# Reading a minibinder's interface with ClpS

The target is the ATP-dependent Clp protease adapter protein ClpS from Actinomycetes.

Target sequence: MSAPAEPEVDERVEEAADEATLADTPWQTIVWNDPVNLMSYVTYVFQKLFGYDKAKATALMLDVHHKGRATVSSGSREKVEGDVARLHAMGLWATMQRAS

Starting binder sequence: GDEAFEEELKELSPEEAARRRIIRQIIKALRRKAKAHRGPLTEAAMRRIAREALREVKAEMTKLYPKDFVAGIIKTLENNLELAFPFIENFAAQ

Modelled complex:
């Protein structure tokens, strides 16, 4: 679950699919709004790190700025850990959570 | 890592590059302090963690960048401390 919580516990998991879905549930990379980064820089980072076209990167950036957060990638724990590390290296506020 | 980060800064104005370096240091400080925290992670604790991280980075970065520039970035984040809470909670849970 993205918020406070109790580690690795995902509030949405109570609805989670049962078996293999939980075992293979991808992790999610969450980028959070921060008041310092320019919108154009955030868009640039999404394009550079994830290869998204400008329209997709812009939509994600707008979610970050207007909704407070966006899920910007997903995958295995190892993949998402790397994505979070790369986002941190670029100065963005990122966390990871298990998908529900 | 650091080399990839610095390479990306070459494409930015000096002001933008400095901002990114300062933000990166803030994220590093938040991570260290959240992971080191003992006891319940109350709102008061998260505010203290965030303020301590900002104070530390301000002191360090004013050695490298103009004082008013660093102070402006730090002040903006001080006025928005609660935006750091999910970030701190996530690091503390790891």
């Amino acid at each position: 679950m993205s918020a406070p919580a109790e580690p690795e516990v995902d509030e949405r998991v109570e609805e989670a699919a049962d078996e293999a879905t939980l075992a293979d549930t991808p992790w999610q990379t969450i980028v959070w709004n921060d008041p310092v980064n320019l919108m154009s820089y955030v868009t640039y980072v999404f394009q550079k790190l994830f290869g998204y076209d400008k329209a997709k990167a812009t939509a994600l950036m707008l979610d970050v700025h207007h909704k407070g957060r966006a899920t910007v990638s997903s995958g295995s724990r190892e993949k998402v850990e790397g994505d979070v590390a790369r986002l941190h290296a670029m100065g963005l506020w990122a966390t990871m959570q298990r998908a529900s | 890592g650091d080399e990839a980060f610095e390479e990306e800064l070459k494409e930015l104005s000096p002001e933008e590059a400095a901002r990114r370096r300062i933000i990166r240091q803030i994220i590093k400080a938040l991570r260290r302090k959240a992971k080191a925290h003992r006891g319940p992670l109350t709102e008061a604790a998260m505010r203290r963690i965030a303020r301590e991280a900002l104070r530390e980075v301000k002191a360090e970065m004013t050695k490298l960048y103009p004082k008013d520039f660093v102070a402006g970035i730090i002040k903006t984040l001080e006025n928005n401390l609660e935006l750091a809470f999910p970030f701190i909670e996530n690091f503390a849970a790891q």

Every structure and every effect on binding described here is a computational prediction, not a measurement.

## Around target M90 and T95

Take R20->A, in helix 2 of the starting binder, which cannot be placed reliably enough to say what the arginine touches. Does the variant retain, exceed or fall short of the start's predicted binding?

It far exceeds it and becomes the template, the design on which further mutations are made. Binder A20 rests against target M90, which suggests that a long, charged side chain obstructs a close approach to this nonpolar spot.

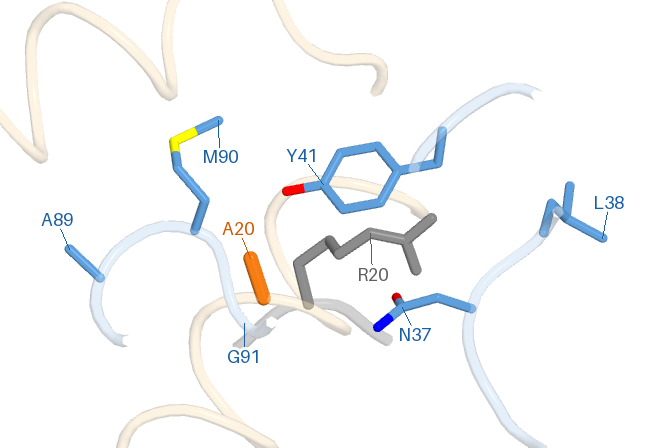
R20->A near target Y41 and M90, with the old side chain gray, the new one orange and target residues blue. These views use one predicted model apiece and draw its polar contacts as dashes; some don't hold up in repeat predictions, and the text doesn't count them.

Binder N90, in helix 5, touches target T95 and hydrogen-bonds to the backbone of target M96. What does N90->L do to affinity?

Predicted affinity drops sharply, and the template stands. Leucine still touches T95, but its side chain cannot hydrogen-bond, and binder A20 loses target M90. In this pose, the backbone bond may help seat the binder.

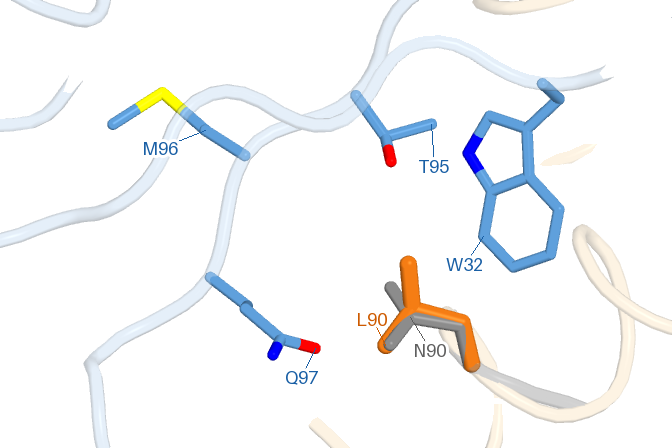
N90->L near target T95 and M96, with the old binder laid onto the new pose.

Binder F5 in helix 1 meets target A89, while I27 in helix 2 lies against target H88 and W93. Is binding up, down or flat after F5->Y and I27->V?

Far down, by prediction, so neither is kept. The tyrosine touches target A85 as well as A89, and the shorter valine loses W93. Either the added hydroxyl or the thinner packing could be responsible.

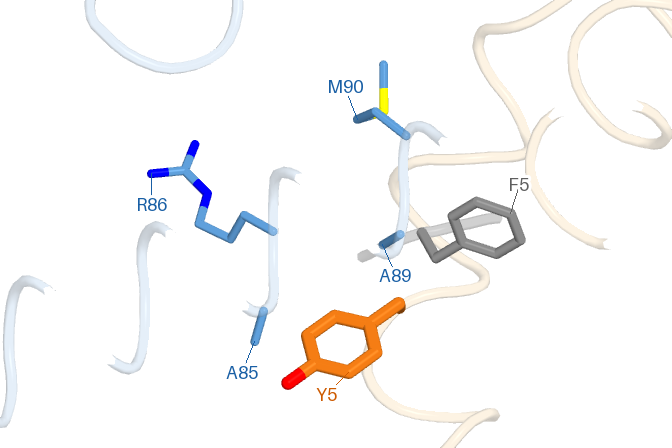
F5->Y beside target A85, R86, A89 and M90.

Binder E8 touches target K48, binder I27 touches H88 and W93, and binder F91 grazes H88. With E8->K, I27->M and F91->I, does the variant hold on as well as before?

No, it is predicted to hold far less well and is set aside. Binder K8 meets target K48 and M90 and makes a backbone hydrogen bond with Y44. The methionine keeps both partners, and the new isoleucine skims target H88 and A94. Among other shifts, binder A20 loses target M90 and binder I23 loses target W93. Placing lysine beside lysine is a plausible cost, though the mutations cannot be judged separately.

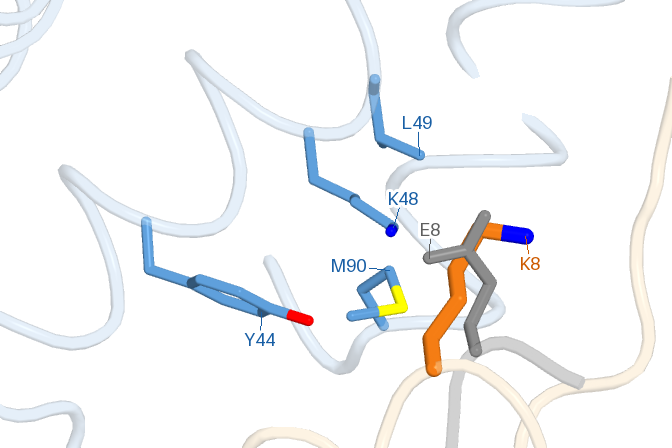
E8->K among target Y44, K48, L49 and M90.

## From target K48 to V36

Binder E11, in helix 1, hydrogen-bonds to target Y44 and forms a salt bridge with K48. Does E11->K match, surpass or fall short of the template?

It falls short in predicted binding and is dropped. The new lysine puts positive charge near target K48, a likely source of repulsion. Binder E8 takes up a salt bridge with K48, apparently without making up the difference.

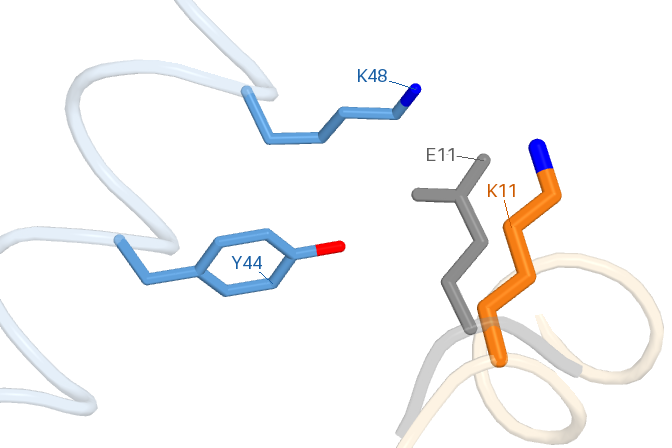
E11->K next to target Y44 and K48.

Back in helix 2, binder A20 sits against target M90. How does A20->F affect affinity?

Predicted affinity falls steeply, so alanine stays. The variant has no dependable placement on the target, just as with arginine here. Since a charged chain and a nonpolar ring both fare poorly, size is the likely problem.

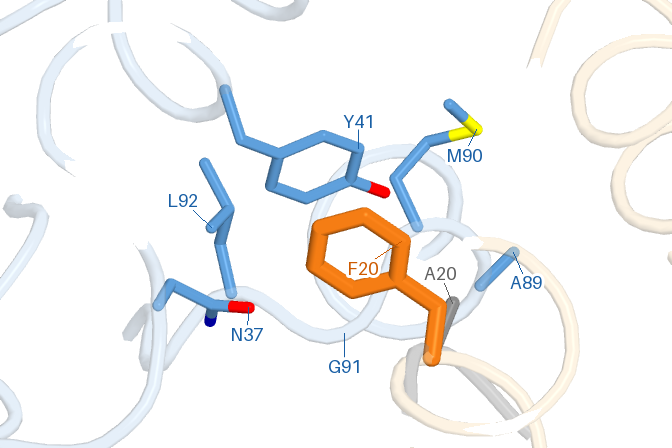
A20->F near target Y41, M90 and G91, with the variant laid onto the earlier design's pose.

One turn along, binder I23 contacts target V36, G91 and W93. Up, down or flat: where does I23->N take binding?

Flat, in the prediction, and the template is unchanged. Asparagine touches target V36 and N37 and hydrogen-bonds to D34, W93 and the backbone of G91, while contacts around target M90 and K48 rearrange. These polar bonds seem to be a fair exchange for nonpolar packing.

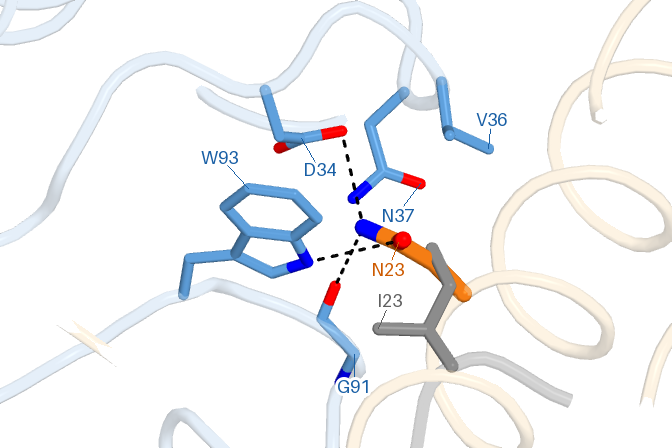
I23->N among target D34, V36, N37, G91 and W93.

Binder E11 bonds with target Y44 and K48, and I73 in binder helix 4 leans on target V36. Does the grip survive E11->R together with I73->L?

No, the modelled grip is much weaker, and both are discarded. Leucine keeps V36, but arginine finds no stable partner, and binder E8 again pairs with target K48. Positive charge at position 11 is again a suspect, although the altered shape at 73 may contribute.

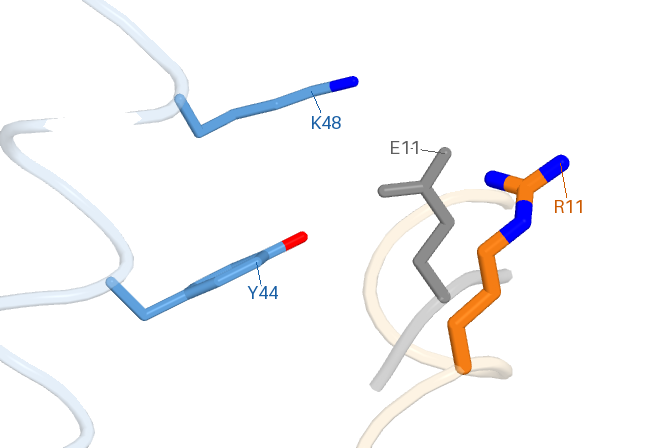
E11->R with target Y44 and K48.

## Binder helix 1 and the surface around target W93

In helix 1, binder F5 touches target A89 and binder E8 touches target K48. Does a variant with F5->L and E8->I retain, exceed or fall short of the template's binding?

It exceeds it by a wide predicted margin and becomes the template. The leucine lies against target R86 and M90, and the isoleucine reaches M90 while keeping K48. Together they probably bury the methionine better, with the hydrocarbon stem of K48 offering further nonpolar surface.

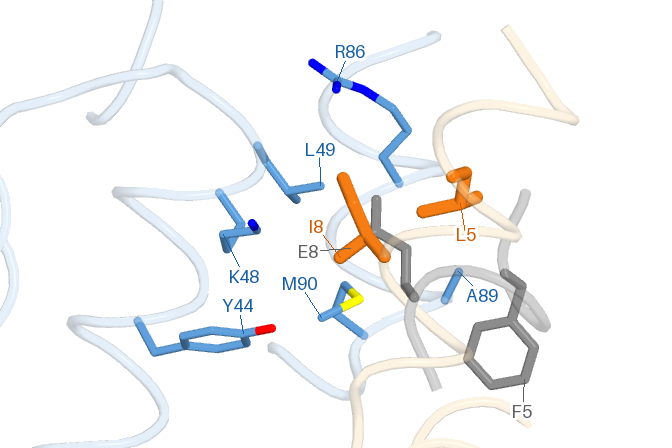
E8->I and F5->L around target K48, R86, A89 and M90.

Binder F87, in helix 5, spreads across target W32, W93, A94 and T95. What is the effect of F87->L on affinity?

The prediction shows no discernible effect, so the template keeps phenylalanine. Leucine holds all those partners but A94. Target W93 gains binder A84 while losing binder I23 and L30. An aromatic ring at 87 appears dispensable.

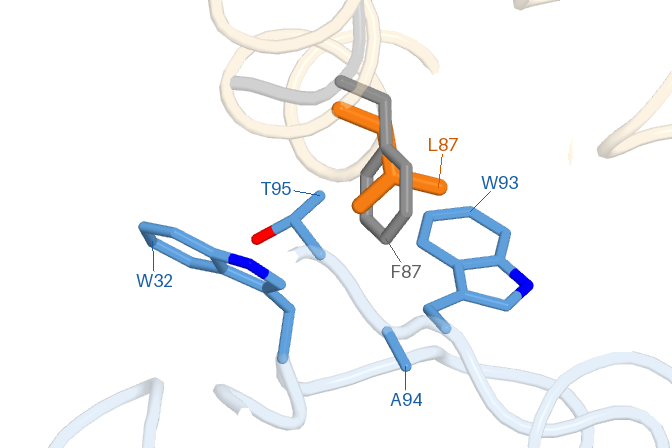
F87->L against target W32, W93, A94 and T95.

Binder I8 contacts target K48 and M90, and T76 in binder helix 4 contacts target P35 and V36. Does binding rise, fall or stay level after I8->Q and T76->K?

It is predicted to fall, and neither is adopted. The lysine keeps threonine's partners, whereas glutamine loses M90, even as binder L5 gains target A89 and binder L12 gains target Y44. This points toward a nonpolar preference at 8, without clearing the mutation at 76.

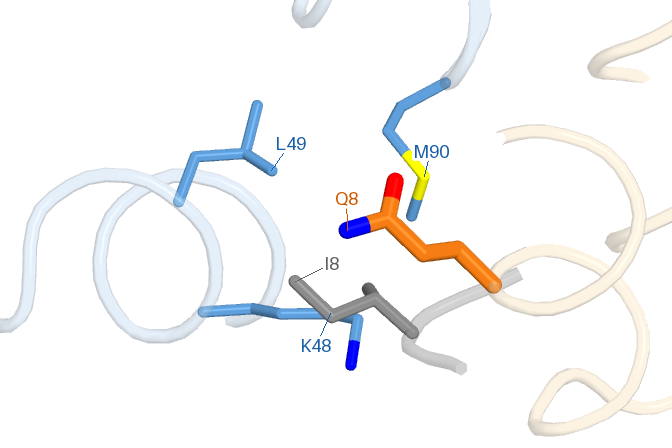
I8->Q near target K48, L49 and M90.

Binder G1 has no lasting target contact, while L12, in the loop after helix 1, touches target M90. With G1->D and L12->E, does the binder hold on as well?

No, its computed hold is far weaker, and the template stays. The aspartate has no steady partner either, and the glutamate lies against target Y41 and Y44. Helix 1 gains contacts with these tyrosines, while binder A20 loses target M90 and binder R24 loses target H88. Partly burying a charge against aromatic rings may be the cost, though the aspartate's share is unknown.

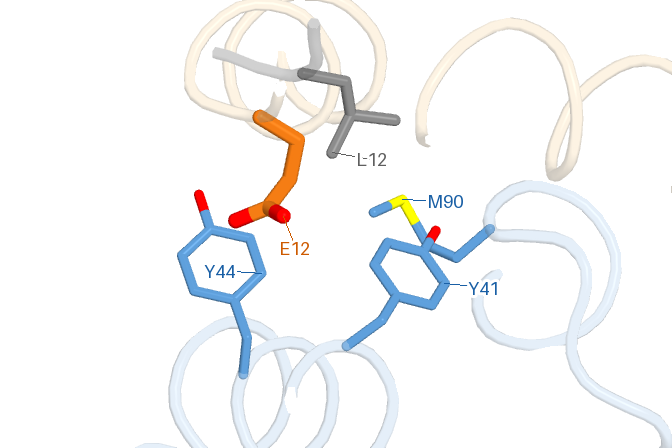
L12->E beside target Y41, Y44 and M90.

Binder I27 meets target H88 and W93, binder L83 meets P35, and binder F87 covers W32 and W93 through T95. Do I27->N, L83->V and F87->I leave binding equal to, above or below the template's?

Far below, as modelled, so none is carried forward. Asparagine hydrogen-bonds to target W93 and the L92 backbone, valine touches P35 and W93, and isoleucine keeps only W32 and W93. Binder E16 also loses target Y41. Polar bonds may be a poor substitute for packing at 27, but the two β-branched residues could also strain helix 5.

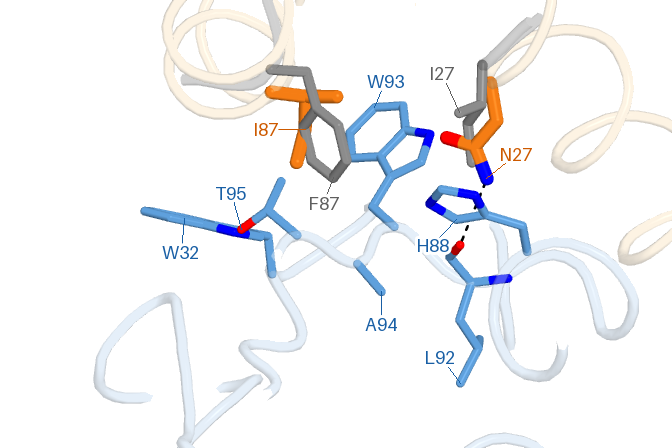
F87->I and I27->N around target W32, H88, L92 and W93.

## Target Y41, Y44 and H88

Binder L12 touches target M90, binder I23 touches V36, G91 and W93, and binder F87 spans W32 and W93 through T95. What happens to affinity with L12->V, I23->S and F87->L?

Predicted affinity increases, and this variant becomes the template. Valine settles on target Y41 and Y44, where helix 1 also gains contacts. Serine keeps target V36 and G91 and hydrogen-bonds to W93 and the G91 backbone. Leucine touches only W93.

Because F87->L alone is neutral, the gain probably involves position 12, position 23 or both. Glutamate at 12 meets the same tyrosines, with the same losses at binder A20 and R24, so the chemistry of a contact may matter more than its presence.

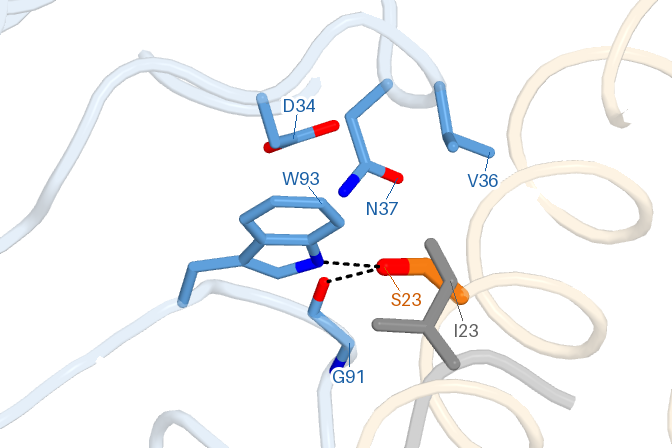
I23->S near target V36, G91 and W93.

Binder E16, in helix 2, hydrogen-bonds to target S40 and rests on Y41, while binder L87 touches target W93. Up, down or flat after E16->F and L87->M?

Predicted binding is flat, and the template remains. Phenylalanine covers target L38, S40 and Y41, and methionine reaches H88, W93 and A94. The wider packing may merely offset the lost hydrogen bond and the lost packing of binder E11 on target Y44 and binder E15 on target L38.

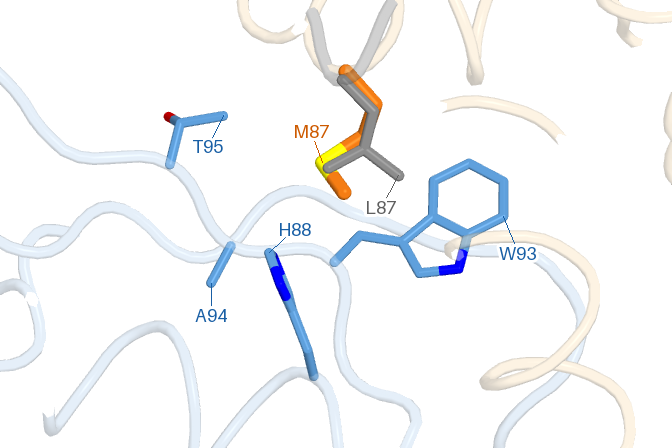
L87->M beside target H88, W93 and A94.

Binder E11 engages target Y44 and K48, binder N90 now touches only T95, and binder F91 rests on H88. Does a variant with E11->D, N90->G and F91->Y still hold on?

Yes, about as well by prediction, and the template is not replaced. Aspartate only brushes Y44, and glycine has no steady contact. Tyrosine hydrogen-bonds to target H88, while binder R31 loses its own bond there. Gains may balance losses, or the salt bridge at 11 may matter less than avoiding positive charge. Binder N90, already without its bond to target M96, may also have little to lose.

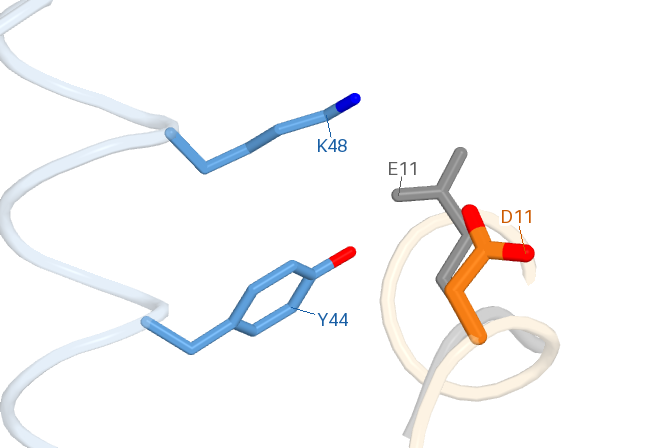
E11->D near target Y44 and K48.

## The whole interface

The best design overall carries F5->L, E8->I, L12->V, R20->A, I23->S and F87->L, and is predicted to bind far better than the start.

Its sequence: GDEALEEILKEVSPEEAARARISRQIIKALRRKAKAHRGPLTEAAMRRIAREALREVKAEMTKLYPKDFVAGIIKTLENNLELAFPLIENFAAQ

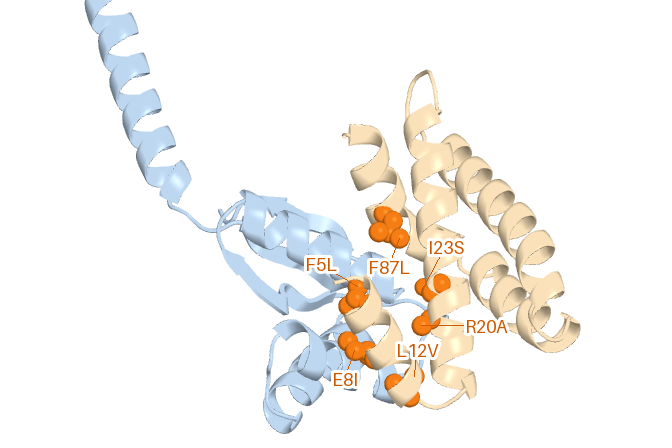
The final complex, with the target pale blue, the binder pale orange and side chains that differ from the start as orange spheres.

So what does ClpS want from a binder? The predictions most clearly favor a small residue at binder position 20, where alanine ends up against target Y41. They also favor aliphatic side chains at 5, 8 and 12, covering target M90, Y41 and Y44, although that evidence comes from combined mutations.

Around target W93, the predictions favor keeping isoleucine at binder position 27, again judging from combinations. Position 87 accepts phenylalanine or leucine, and 23 accommodates a small polar residue that can bond to W93 and the target's G91 backbone. An acidic residue suits position 11, near target K48.

They argue against bulk at 20, positive charge at 11, and leucine at 90 where asparagine bonds to the target's backbone. Less certainly, they also disfavor polar or charged side chains at 8, 12 and 27.